# Substitutions in a minibinder against beta-galactosidase

A phenylalanine on a target strand, ringed by hydrophobic binder side chains, is the landmark of this site. The target is a beta-galactosidase from Pseudomonadota, possibly just one domain of it, and the binder is an 88-residue minibinder. Every structure and binding effect described here is a computational prediction, not a measurement.

Target sequence: MAHLRPLDGTPTRGGVFFKGNLHVDSPGDVYVDMADWDKGYLWVNGRLLGRYWRIGPQQRLYCPGPWLKAGDNEVMVLDLHRHVAGRIRAAAHLHRENA

Starting binder: SKELELEIEFDDDFRFRVFANPGHMSEEELEEDLKMLEEIISFMKKMLKRAEEEGAEQEAEIVKAILEWLEDVEAEYKEALEEKRRQQ

Computed backbone of the complex, before any changes:
């Protein structure tokens, strides 16, 4: 993948794509907290989790456990307003029926 | 139940700015961005195909709208690149 050009301060009304990795030891349902981001879309392993909006009700996105694998999972973000990646934290719930 | 706090690690070398002003970009910058844009478009096309096959209508509508937007941006970048090449 070619290196991204630094944003030079030119006004933009578009967005920036960011690529990342989510490492999971024990796959299960995950809630992804996008609070450090502004507004955009999150994909995990090529599946859209949904739209998030910092000032709206959709700051956390649900990822079903079956969409994850143990180990590395590909993350893609399109944020319509940010020029640098924010932190994304996720809480993985082990399903309660595991007994 | 147990909760695990996980952190996503981003590739510092992968950031693609959509809606950049291509008229202000060099020929080299346009060529580099077009390569990445074409890869992102290909990725979005695969996601659209999967969403349609699975009947995920809302996902397909969102991905299709983003893809159409990216294709419009690609056309603008290609036009700007052609203009730069005529000037060089």

The binder's two strands pair with the target's backbone, while its two helices cover the surface around target F17, W43 and L48. Each mutant is compared with the parent sequence, meaning the best design up to that point.

## M36→I

Is predicted binding gained or reduced with M36→I? Neither; it is about unchanged. Binder position 36, in the first helix, makes no steady target contact as methionine or isoleucine, which may be why the swap is tolerated. The parent sequence stays.

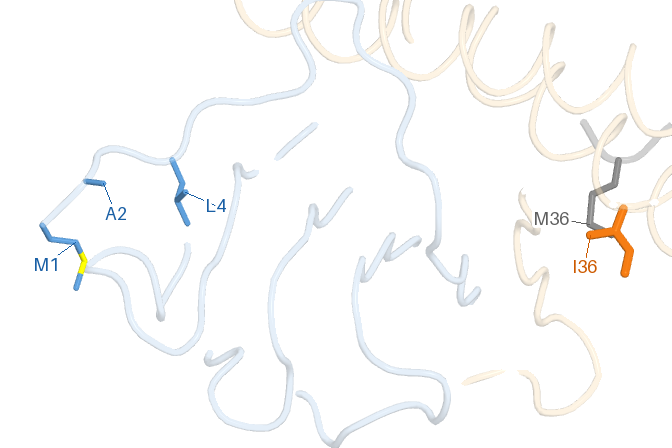
M36→I near target M1, A2 and L4, with the old side chain in gray, the new one in orange and target residues in blue. Here and below, any dashes link polar atoms that lie close in one sampled model; the description keeps to bonds found in a majority of the models.

## I40→D + E59→F

How is the I40→D + E59→F mutant predicted to fare against the parent sequence? Far worse, and it is dropped. In the parent, binder I40 in the first helix packs against target F17, and binder E59 in the second touches target L48 and hydrogen-bonds to its backbone.

The mutant has no reliable pose, so its contacts are unknown. Aspartate would put a charge against an aromatic ring, and phenylalanine's side chain cannot make glutamate's hydrogen bond. Either could be responsible.

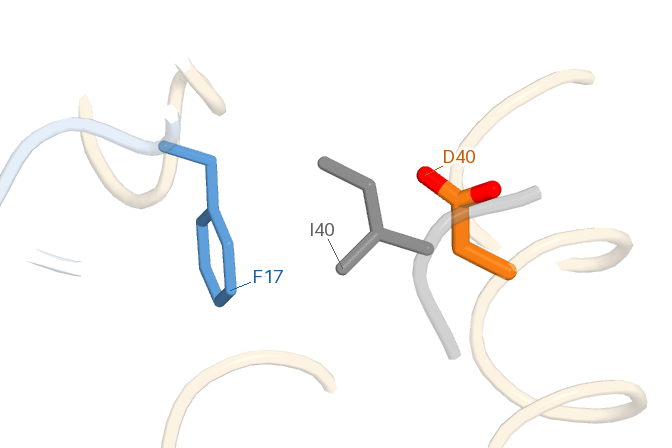
I40→D beside target F17, with the mutant laid onto the earlier design's pose.

## F10→N + F14→G

Does F10→N + F14→G cost any predicted binding? Yes, binding is lost, and the mutant is discarded. Binder F10, in a loop, fills a largely hydrophobic pocket that includes target F18, W37, V75, A85 and I88. Asparagine keeps only the A85 contact and adds a hydrogen bond to the backbone of target G86.

Binder F14, in the second strand, lies against target F17, F18, K19 and M76, whereas glycine offers just a backbone hydrogen bond to K19. Lost hydrophobic packing is a likely cause, though the two substitutions cannot be separated here.

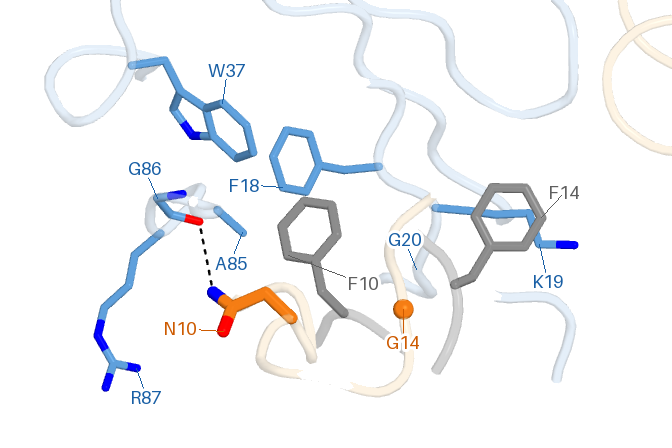
F10→N + F14→G among target F18, K19, G20, W37 and A85.

## E29→D

Is the E29→D mutant predicted to be affinity-enhancing, affinity-reducing or neutral? Roughly neutral, so the parent sequence remains. Binder E29, in the first helix, has no stable target contact. Aspartate keeps its negative charge and only grazes target R5.

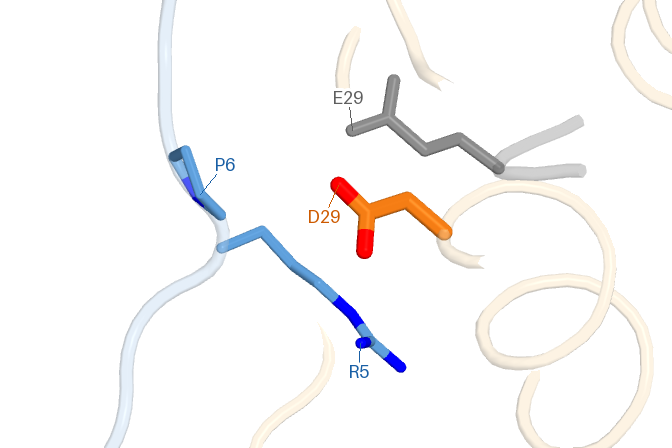
E29→D near target R5 and P6.

## K2→L

Does K2→L raise or lower predicted binding? Neither, and it is not adopted. Binder K2, in the N-terminal loop, has no lasting contact with the target. Leucine merely brushes target L94, probably burying too little surface to matter.

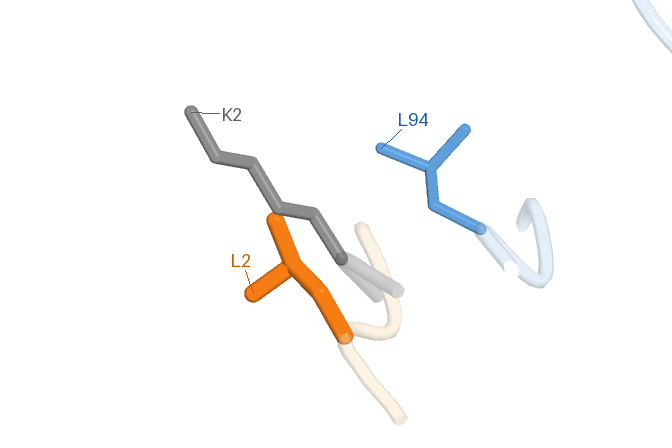
K2→L near target L94.

## E5→N

How does the E5→N mutant compare with the parent sequence in predicted binding? It fares better and becomes the new parent. Binder E5, in the first strand, packs against target R89 and forms a salt bridge with it. Neutral asparagine gives up both and only skims target A90.

The contacts do not explain the gain. They do suggest that this salt bridge is dispensable, perhaps because exposed charges are already well satisfied by water.

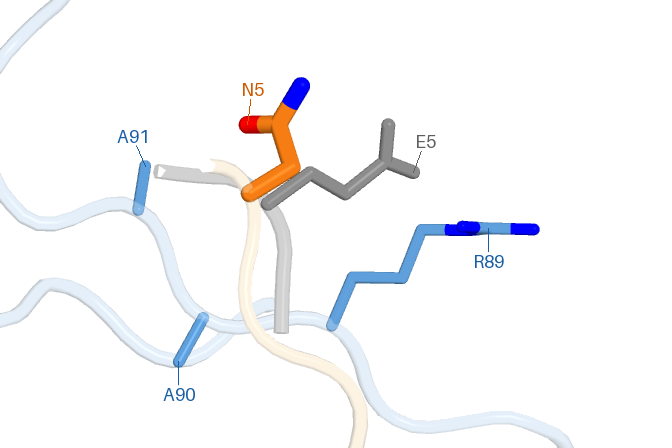
E5→N beside target R89, A90 and A91.

## A20→Q + R50→E

Is there a predicted cost to A20→Q + R50→E? Yes, a large one, and neither substitution is kept. Binder A20, in a loop, has no steady contact, and glutamine hardly reaches target P11. Binder R50, in the first helix, packs against target R47 despite their like charges.

Glutamate might seem a natural partner for that arginine, but it forms no salt bridge and only grazes target G46. The lost packing may outweigh any relief of repulsion, although A20→Q could also be at fault.

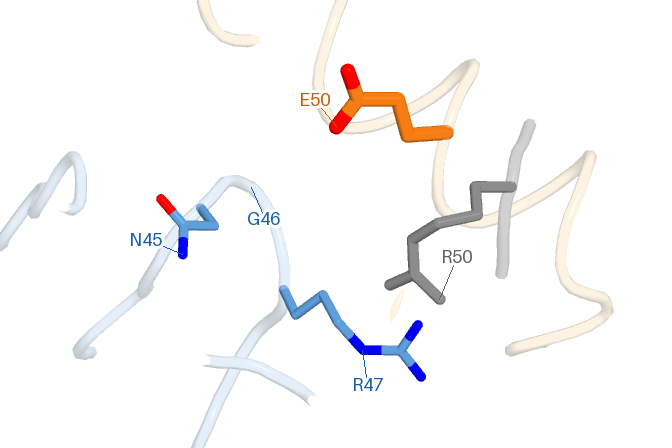
R50→E near target N45, G46 and R47.

## F10→L + E79→R

Would you class F10→L + E79→R as enhancing, reducing or neutral for predicted affinity? Strongly enhancing; both substitutions join E5→N in the parent sequence. Leucine at binder position 10 keeps the contacts with target W37 and A85 but loses the rest of the phenylalanine's. Binder position 79, in the second helix, has no steady target contact before or after. Elsewhere, binder R17 now touches target H83.

The pocket apparently does not need an aromatic ring, and leucine, unlike the earlier asparagine, stays hydrophobic. Still, the contacts hardly account for so large a gain, and neither substitution can take the credit alone.

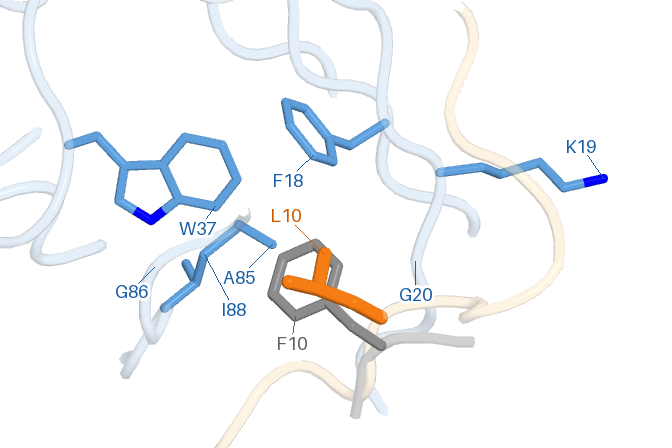
F10→L among target F18, K19, G20, W37, A85 and I88.

## K2→I + I8→P

Is binding predicted to be gained or reduced with K2→I + I8→P? Reduced, so the parent sequence stands. Isoleucine at binder position 2 makes only glancing contact with target A92 and H93, where lysine made no steady contact. Binder I8, just past the first strand, packs against target G20, L22, V75 and I88 and shares a backbone hydrogen bond with I88.

Proline, which has no backbone NH, loses that bond along with the G20 and V75 contacts. Since position 2 tolerates leucine, proline is the likelier cause, though it is not tested alone.

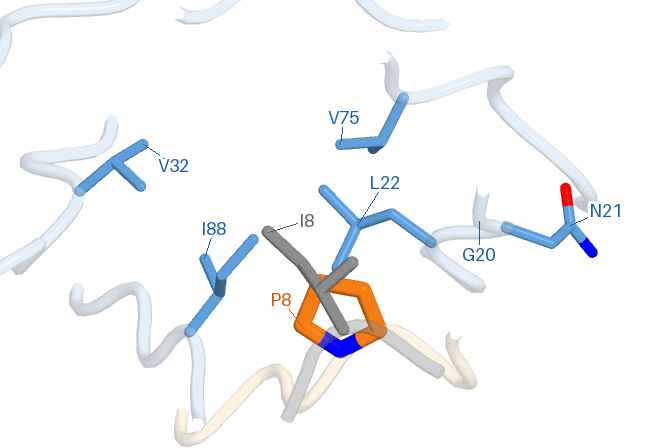
I8→P among target G20, L22, V75 and I88.

## F14→N

How is F14→N expected to fare against the parent sequence? Far worse, and it is set aside. The ring of binder F14 covers target F17, F18 and K19, but asparagine holds only K19, through packing and a backbone hydrogen bond. Binder E9 and D11 also lose their backbone bonds to target N21 and K19, and binder F16 no longer packs against target F17.

The ring therefore seems both to cover a hydrophobic patch and to steady its neighbors. This fits the earlier loss in the mutant containing F14→G.

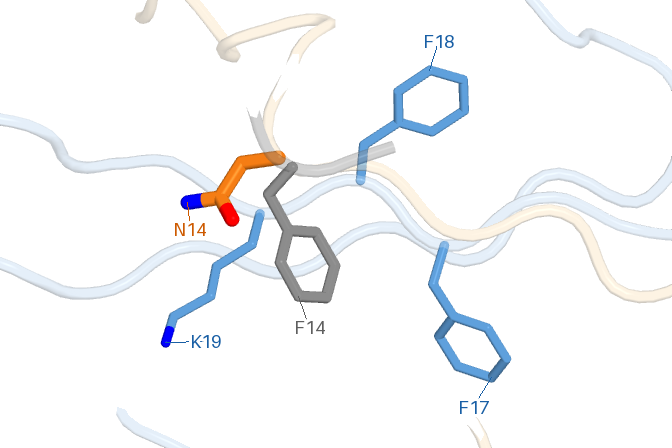
F14→N beside target F17, F18 and K19.

## E76→W

Does E76→W cost anything in predicted binding? Yes, a great deal, and it is rejected. Neither side chain at binder position 76, in the second helix, contacts the target steadily. Binder R17 loses target H83 while binder F19 picks up target R5 and G14, but these shifts do not clearly explain the drop.

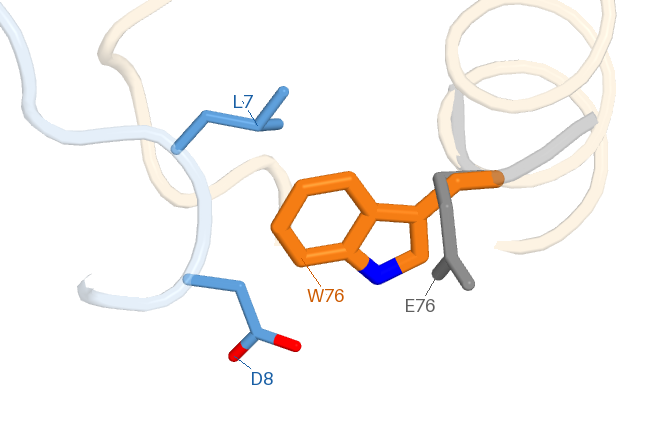
E76→W near target L7 and D8, with the old binder laid onto the new pose.

## L4→F + V18→L

Is L4→F + V18→L predicted to enhance affinity, reduce it or leave it alone? It reduces it, and the pair is not kept. In the first strand, binder L4 makes a backbone hydrogen bond with target A92. Phenylalanine loses this bond and lies against target D33, R60, R89 and A90, a mostly charged patch that may suit it poorly.

In the second strand, leucine at binder position 18 preserves valine's backbone bond to target G15 and its packing against target F17. The visible change is thus at position 4, but either substitution could contribute.

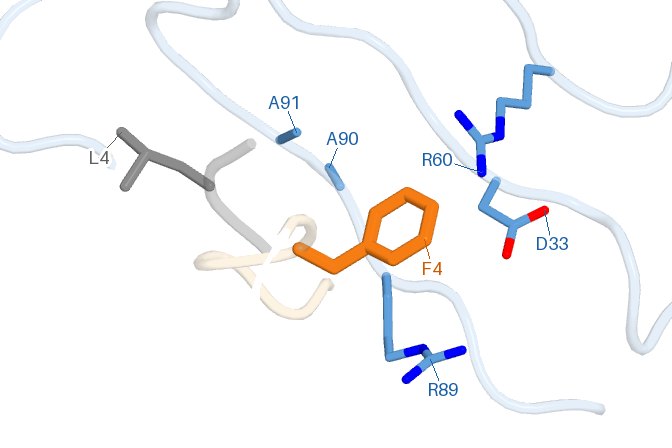
L4→F among target D33, R60, R89, A90 and A91, with the old binder laid onto the new pose.

## E7→A

Does predicted binding rise or fall with E7→A? It falls sharply, so glutamate stays. Binder E7, in the first strand, lightly touches target N21, R87, I88 and R89, while alanine lightly touches N21, L22 and I88. A negative charge near those arginines may help, but no salt bridge is seen, and such faint contacts leave the size of the loss unexplained.

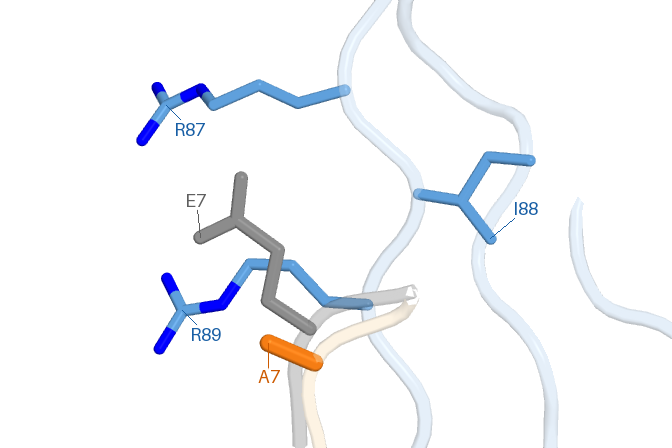
E7→A near target R87, I88 and R89.

## E29→L

How does the E29→L mutant fare against the parent sequence in the predictions? Far worse, and it is not carried forward. Binder position 29 has no steady target contact either way, so the contacts offer no explanation. Because aspartate is tolerated in an earlier parent, this helix position may prefer an acidic or at least polar side chain.

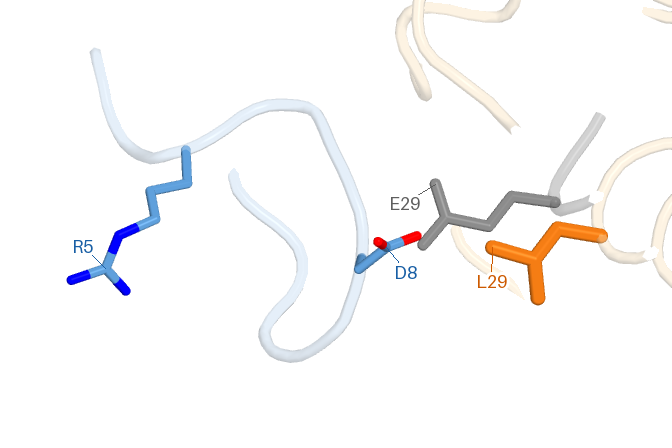
E29→L near target R5 and D8.

## R17→D

Does R17→D carry a cost in predicted binding? Yes, and the parent sequence is retained. Binder R17, in the second strand, rests against target V16 and H83, whereas the shorter aspartate reaches only V16. Binder L10 also loses target A85, and binder I66 loses target Y41. Reduced reach, reversed charge and aspartate's poor fit in strands are all plausible causes.

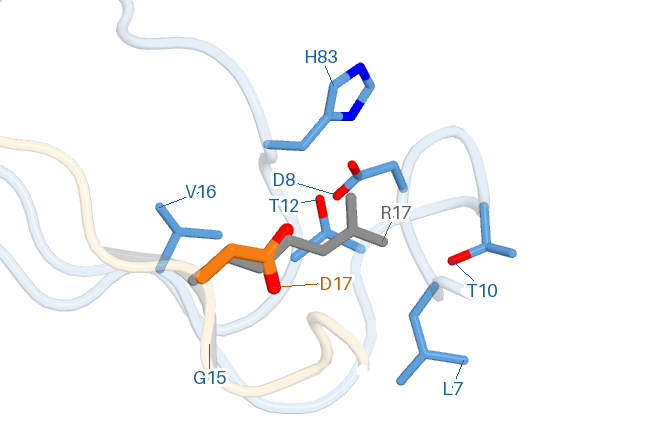
R17→D near target G15, V16 and H83.

## I66→V

Is I66→V enhancing, reducing or neutral for predicted affinity? Strongly reducing, and it is dropped. Binder I66, in the second helix, packs against target Y41 and W43. Valine, just one carbon smaller, loses both and touches target L78 instead. Isoleucine's extra length seems necessary to reach the aromatic rings.

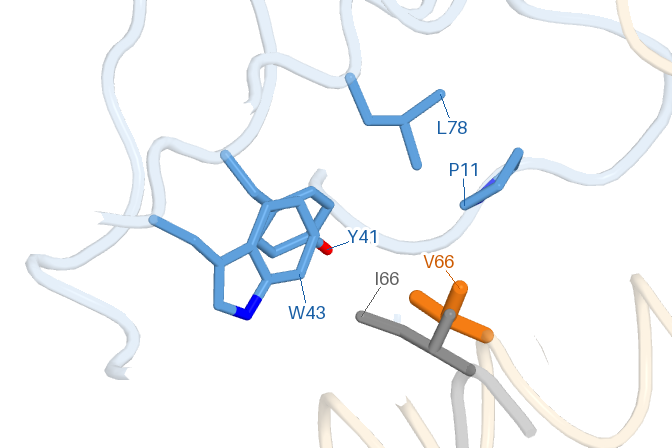
I66→V among target P11, Y41, W43 and L78.

## The resulting design

The best design overall carries E5→N + F10→L + E79→R. It is predicted to bind far better than the starting binder, and its interface is modelled with confidence.

Final binder: SKELNLEIELDDDFRFRVFANPGHMSEEELEEDLKMLEEIISFMKKMLKRAEEEGAEQEAEIVKAILEWLEDVEAEYKRALEEKRRQQ

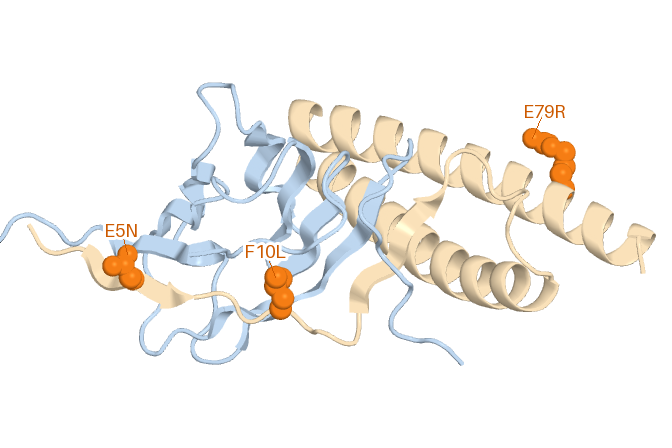
The final complex, with the target in pale blue, the binder in pale orange and the side chains that differ from the start as orange spheres.

## What this target wants

The predictions favor backbone pairing along two target stretches. Binder L4, L6 and I8 bond to target A92, A90 and I88, while binder E9, D11, F16 and V18 bond to target N21, K19, F17 and G15.

They also favor a hydrophobic cover over target F17, supplied by binder F14, F16, V18, I40, M44, W69 and L70. Single substitutions support a large hydrophobic side chain at binder position 14, isoleucine at 66 against target Y41 and W43, and arginine at 17 reaching target H83. Paired substitutions suggest, less firmly, leucine at binder position 10 beside target W37, and keeping binder I8, I40, R50 and E59.

At the edges, the predictions prefer asparagine at binder position 5, glutamate at 7 and an acidic residue at 29. They disfavor small or polar side chains in the hydrophobic contacts, probably proline where the backbone pairs, and leucine at 29 or tryptophan at 76, even though neither steadily touches the target.